# Fitting a Minibinder to Endoribonuclease L-PSP

The site on endoribonuclease L-PSP from the Terrabacteria group mixes acidic and basic side chains with nonpolar ones, spread over helices and loops. Covering such a surface displaces water, so a binder must balance the benefit of burying hydrocarbon against the cost of burying polar groups. All structures and outcomes here come from computational prediction rather than measurement.

Target sequence: MVAELKSVGPYSLYRWAGDLLFISGQLPINPHTGLLEEGFKDQCARSLSNIQTILEGEGLTLNDIVKLTVLVDDLEDFNEVNEVFEEVFDQPYPSRSTFEAARLPKDALIEIEAIAIKS

Starting minibinder, 68 residues: SPDVEAKSMANNLRSKYERLANGEEAYISEPDLRLASRRAEMLREEGADERYIEEIERLIEAIRELLQ

Computed backbone of the complex, before any changes:
């Protein structure tokens, strides 16, 4: 097993509801070190990578994401979210909400939750 | 250590390549490959062994070709 993602509290890492897969918000923790990535864009990419790992385990890909909710520590980073997402995703892009949180767990700069669909 | 992650990525991509080459599902799409490519570049900057990075890059392209 290459990387292990686990919930650290009284919530599921993900849940199916019919064909929809609800994925809990992913912090940008590197599963090999247990530490947050350095810098905003690296944290953004790591949160997506942690989501990708969950999708892979359920037989899905990033193309199956239909909704992303992006929580940031500072909304000044909004354009950097766009840069990473434009690099990674094809059109049509997942639907999205992006907003600033007062604080994220572990002082993360970003947290991303996703909803995917099994076709 | 960046070598640990780089080796892990290479192993995962190699497994996906072998599955696709055998006509099996590997559950990987172009966005997944672009994310892997971005992470490989970051691992190179973090000082990961270039041999792992080059293998990751070769595997990404080989998988991309099989997905066409």

Each trial mutates the template, the best design so far, and is compared with it.

## The start and middle of helix 2

Trial 1. Binder Pro31, at the start of helix 2, rests against target Leu62, Asn63, Val88 and Phe89. How would binding shift if the binder took on Pro31→Thr?

Result: It is predicted to weaken sharply, and the template keeps proline. The variant cannot be placed reliably on the target. Proline's ring probably both fits this largely nonpolar patch and shapes the start of the helix.

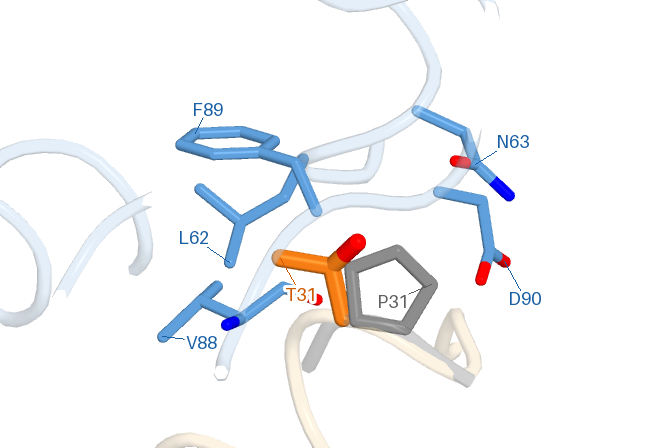
Pro31→Thr overlaid on the template's pose, with the old side chain gray, the new one orange, and target Leu62, Asn63, Val88 and Phe89 blue. These views use one predicted model apiece and draw its polar contacts as dashes; the text counts only contacts that most of the models share.

Trial 2. Binder Asp32 touches target Thr61 and hydrogen-bonds to target Gln52 and the Leu62 backbone. Is Asp32→Lys a good or a bad idea for binding?

Result: A bad idea; predicted binding drops steeply, so aspartate stays. No dependable bound arrangement emerges. A short carboxylate can accept a hydrogen bond from the backbone, a job that the long, positive lysine presumably cannot take over.

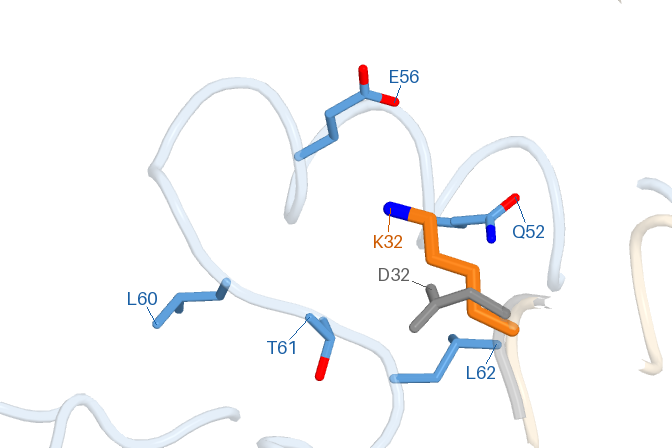
Asp32→Lys overlaid on the template's pose, beside target Gln52, Thr61 and Leu62.

Trial 3. Binder Arg38 forms a salt bridge with target Glu87 and lies near the positive target Lys41. Does Arg38→Phe make the association less stable?

Result: No, the modelled association becomes more stable, and Phe38 enters the template. The ring lies against target Lys41, Ala45, Val84 and Glu87. This packing and the relief of charge repulsion seem to outweigh the lost salt bridge, even though binder Asn12 and Lys16 also lose contacts with target Glu56.

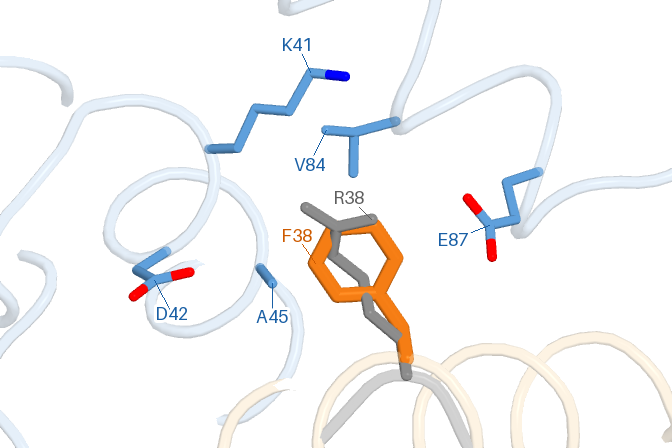
Arg38→Phe among target Lys41, Ala45, Val84 and Glu87.

Trial 4. Binder Leu35 nestles among target Ala45, Leu48, Ser49, Gln52, Leu62 and Val88. Would Leu35→Asp count as an affinity-maturing mutation?

Result: No, it severely erodes predicted affinity, and leucine is retained. The computation finds no convincing complex. The likely cause is the cost of pulling a charge out of water and into a mostly hydrophobic pocket.

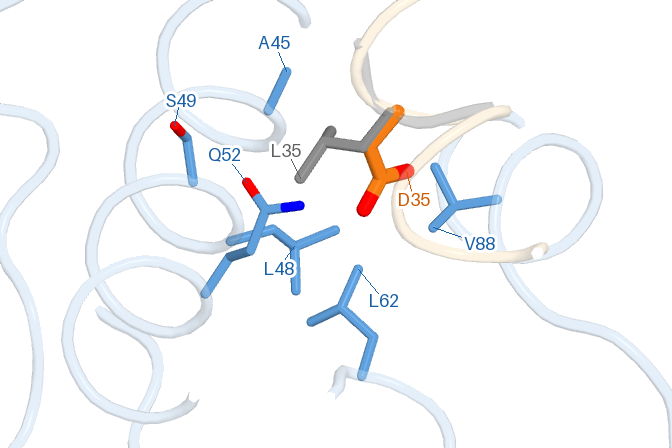
Leu35→Asp overlaid on the template's pose, with target Ala45, Leu48, Leu62 and Val88.

## The later turns of helix 2

Trial 5. Binder Glu46 sits near target Glu37 and Asp42, which share its negative charge. Does Glu46→Asp damage binding?

Result: It doesn't; computed binding is about the same, and the template is unchanged. The shorter side chain withdraws from target Glu37 but remains near Asp42, so some repulsion probably persists. Nearby, binder Arg39 trades its salt bridge with target Glu37 for a hydrogen bond to target Ser49.

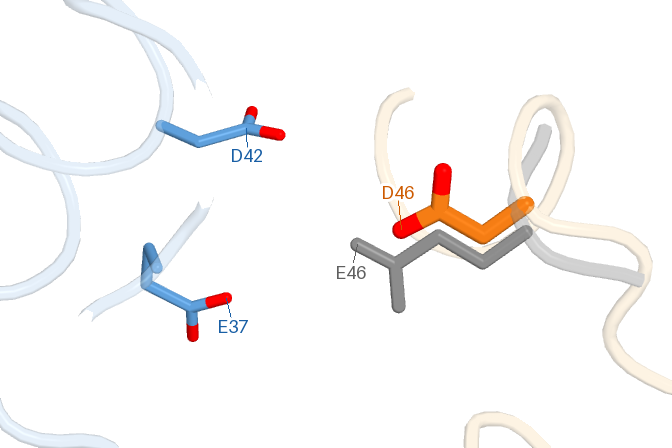
Glu46→Asp near target Glu37 and Asp42.

Trial 6. In the template, binder Arg39 pairs with target Glu37 and lies close to the like-charged target Arg46. How would binding respond to Arg39→Glu?

Result: It is predicted to stay about level, so the mutation is not kept. The glutamate hydrogen-bonds to target Ser49. Reversing the charge removes both an attraction and a repulsion, which may roughly cancel.

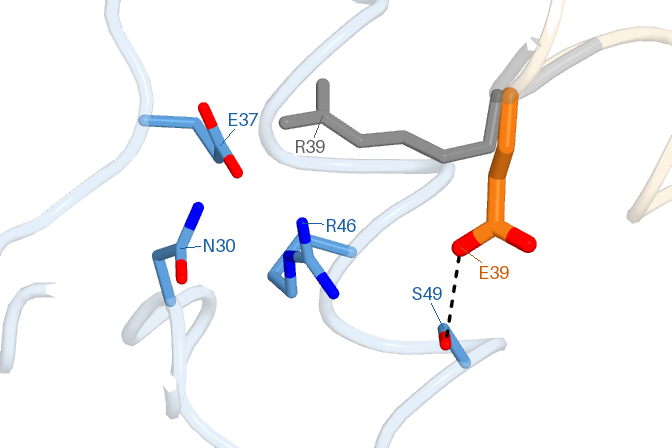
Arg39→Glu with target Glu37, Arg46 and Ser49.

## Across both helices

Trial 7. Binder Ser8, in helix 1, only grazes target His32, while binder Glu45, in helix 2, has no consistent partner on the target. Are Ser8→Glu and Glu45→Ser together a good or a bad idea?

Result: A good idea; predicted affinity rises, and both mutations are carried forward. Binder Glu8 leans on target His32 and hydrogen-bonds to it, whereas binder Ser45 makes no lasting contact. The longer reach at position 8 may help, as may removing a negative charge at position 45, but neither mutation is tested alone.

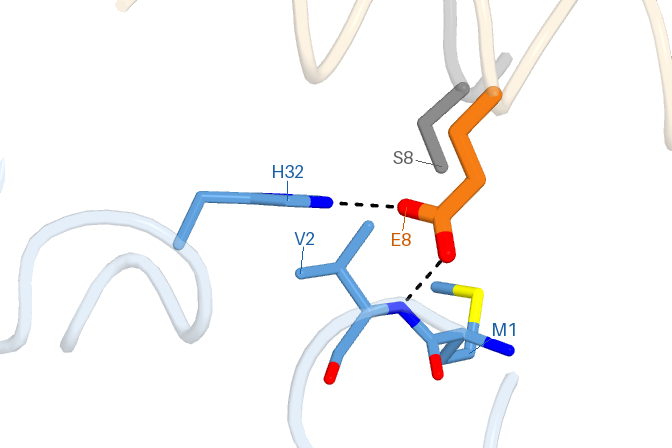
Ser8→Glu beside target Met1, Val2 and His32.

Trial 8. Binder Leu35 still occupies the pocket formed by target Ala45, Leu48, Ser49, Gln52, Leu62 and Val88. Does Leu35→Val make the association less stable?

Result: Yes, the association is predicted to be less stable, and leucine stays. Valine remains in the pocket but no longer reaches target Ala45 or Gln52. Together with the much larger loss for aspartate, this suggests that the pocket needs a side chain both nonpolar and long enough to fill it.

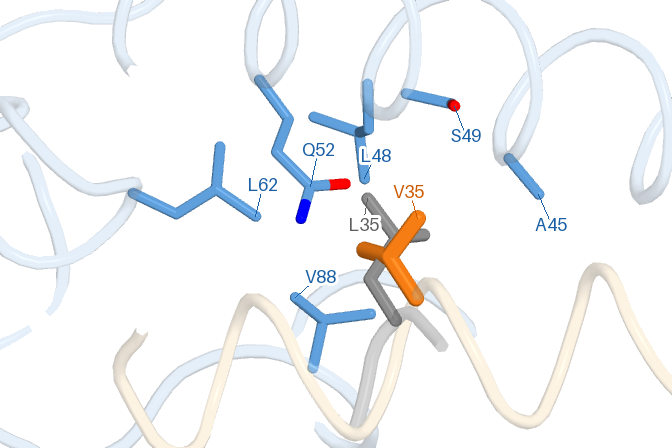
Leu35→Val among target Ala45, Leu48, Ser49, Gln52, Leu62 and Val88.

Trial 9. Binder Glu30 just brushes target Asp90, and binder Phe38 covers target Lys41, Ala45, Val84 and Glu87. Would Glu30→Met combined with Phe38→Asn mature affinity?

Result: No, expected affinity falls a long way, and neither mutation is kept. The binder's position on the target becomes uncertain. Losing the aromatic ring's packing is a plausible cause, although this trial cannot separate it from the effect of the methionine.

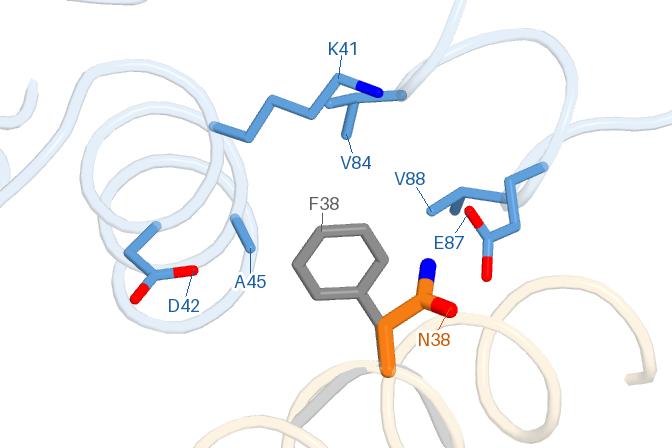
Phe38→Asn overlaid on the template's pose, with target Lys41, Ala45, Val84 and Glu87.

Trial 10. Binder Asn11, in helix 1, makes no sustained contact with the target. Does Asn11→Glu harm binding?

Result: It doesn't; modelled binding holds steady, and the template keeps asparagine. Glutamate finds no partner either, so this position probably faces solvent, where an added charge is easily accommodated.

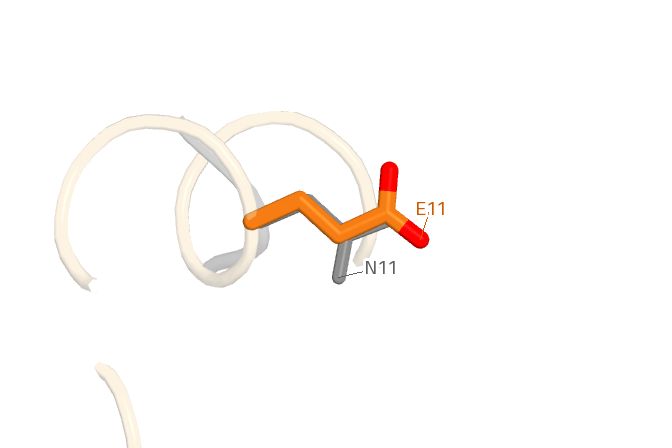
Asn11→Glu, with no target residue near enough to be drawn.

## The first turns of helix 2

Trial 11. Binder Glu30 has only glancing contact with target Asp90. How would binding shift with Glu30→Phe?

Result: No real shift is predicted, and glutamate remains. Phenylalanine likewise only skims target Asp90. Unlike position 38, this position appears to offer an aromatic ring little surface to cover.

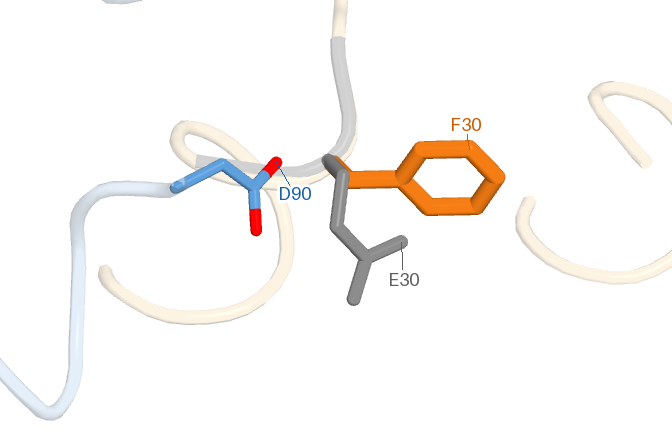
Glu30→Phe near target Asp90.

Trial 12. Binder Asp32 hydrogen-bonds to target Gln52 and the Leu62 backbone. Binder Arg34 lies along target Glu87 and Val88, bonds to the target's Phe89 backbone and forms a salt bridge with its Asp90. Is Asp32→Asn with Arg34→Tyr a good or a bad idea?

Result: A bad idea; computed binding drops heavily, and the template stands. No trustworthy bound structure is obtained. Asparagine is a weaker hydrogen-bond acceptor than aspartate, and tyrosine cannot form the salt bridge, so either mutation or both could be responsible.

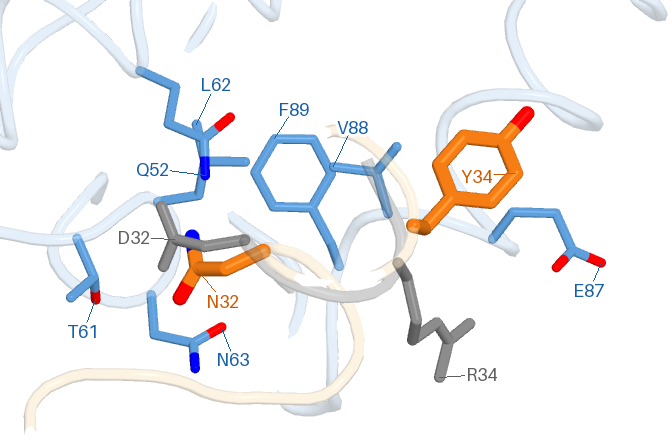
Asp32→Asn and Arg34→Tyr with target Gln52, Leu62, Glu87, Val88 and Phe89.

## Along the contact face of helix 2

Trial 13. Binder Arg39 now hydrogen-bonds to target Ser49 and is still close to target Arg46. Does Arg39→Met destabilize the association?

Result: No, the predicted association becomes more stable, and Met39 joins the template. It settles against target Ala45, Arg46 and Ser49, while binder Asn12 regains its hydrogen bond to target Glu56. Since glutamate also removes the positive charge but brings no gain, the benefit probably depends on methionine's nonpolar packing.

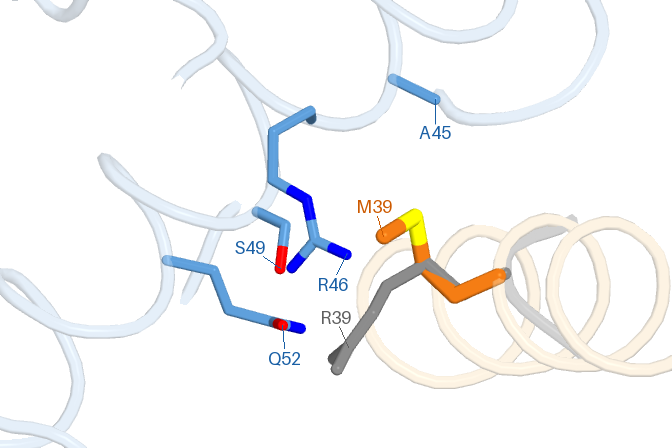
Arg39→Met beside target Ala45, Arg46 and Ser49.

Trial 14. Binder Met42 lies across target Glu37 and Asp42. Would Met42→Asn be an affinity-maturing mutation?

Result: No, it erodes predicted affinity, so methionine stays. Asparagine hydrogen-bonds to target Asp42 but gives up the packing, and the bond from binder Asn12 to target Glu56 disappears. A hydrogen bond that must compete with water may be worth less than the surface methionine covers.

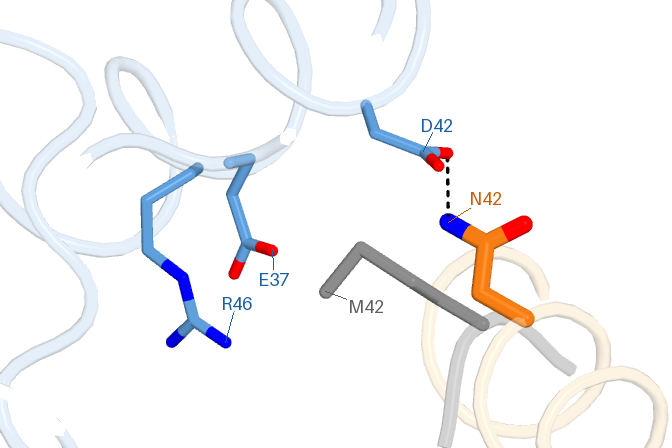
Met42→Asn with target Glu37, Asp42 and Arg46.

Trial 15. Binder Asp32 fits against target Gln52, Thr61 and Leu62, with its hydrogen bonds intact. Does Asp32→Trp damage binding?

Result: It does; modelled binding suffers greatly, and aspartate is retained. Tryptophan touches target Gln52 and hydrogen-bonds to target Glu56, but the link to the target's Leu62 backbone is gone. Binder Ser29 also loses its packing with target Thr61 and Asn63. Like lysine, tryptophan seems too large and unable to accept hydrogen bonds as aspartate does.

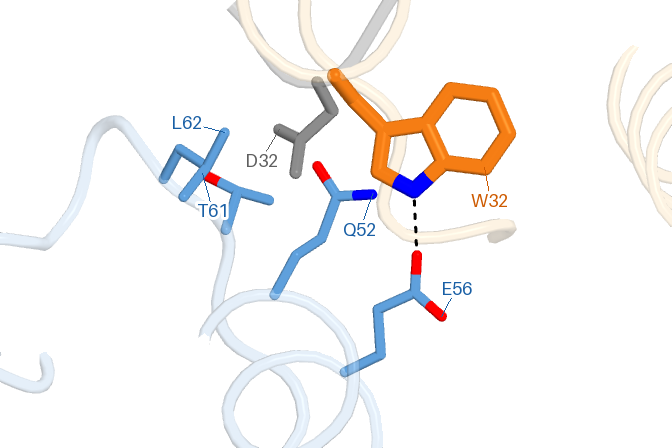
Asp32→Trp among target Gln52, Glu56, Thr61 and Leu62.

Trial 16. Binder Met42 still rests on target Glu37 and Asp42. How would binding shift if the binder took on Met42→Glu?

Result: It is expected to weaken, and the template keeps methionine. Glutamate loses contact with target Glu37 and brings its negative charge against target Asp42. Repulsion may contribute, but neutral asparagine also falls short, so lost nonpolar packing is the likelier shared cause.

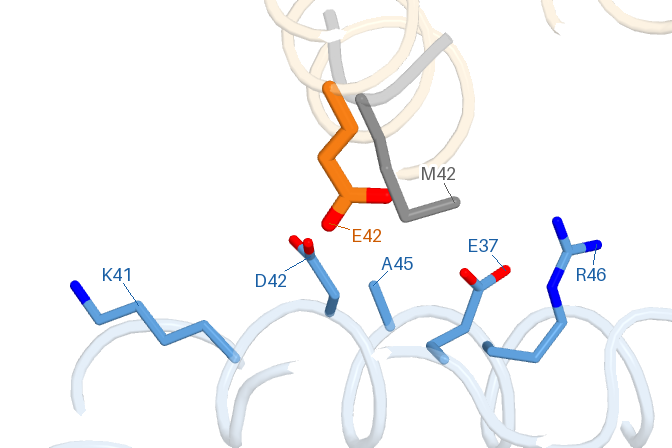
Met42→Glu near target Glu37, Lys41, Asp42 and Arg46.

## The whole interface

The best design is the template from trial 13, carrying Ser8→Glu, Arg38→Phe, Arg39→Met and Glu45→Ser. It is predicted to bind far better than the starting design, and its interface is modelled with confidence.

Final sequence: SPDVEAKEMANNLRSKYERLANGEEAYISEPDLRLASFMAEMLRSEGADERYIEEIERLIEAIRELLQ

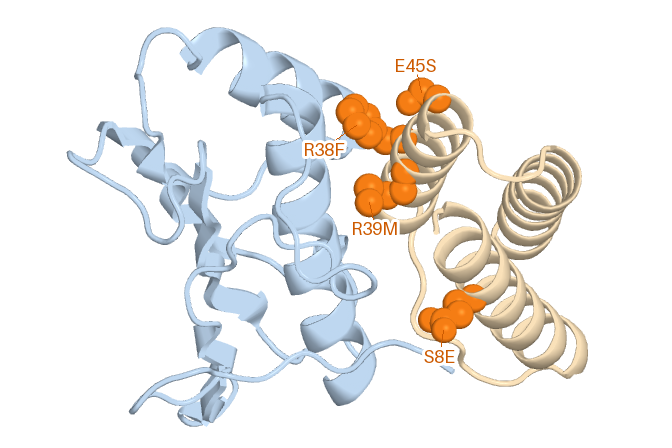
The final complex, with the target pale blue, the binder pale orange and the side chains that differ from the start as orange spheres.

The predictions favor an interface carried by the binder's helix 2. Pro31 fits the patch around target Val88 and Phe89, the small acidic Asp32 bonds to target Gln52 and the Leu62 backbone, and Leu35 fills the hydrophobic pocket. Binder Arg34 ties into target Asp90 and the neighboring backbone, though its contribution is never isolated.

Farther along, they favor sizeable nonpolar side chains even beside charged target residues: phenylalanine at binder position 38 and methionine at 39 and 42. Binder Glu8, which reaches target His32, is favored in combination with Ser45. Binder positions 11, 30 and 46 appear indifferent to the single mutations tried.

The changes they disfavor in the binder are threonine in place of Pro31, a bulky or positive residue at 32, a shorter or charged one at 35, and a polar or acidic replacement for Met42.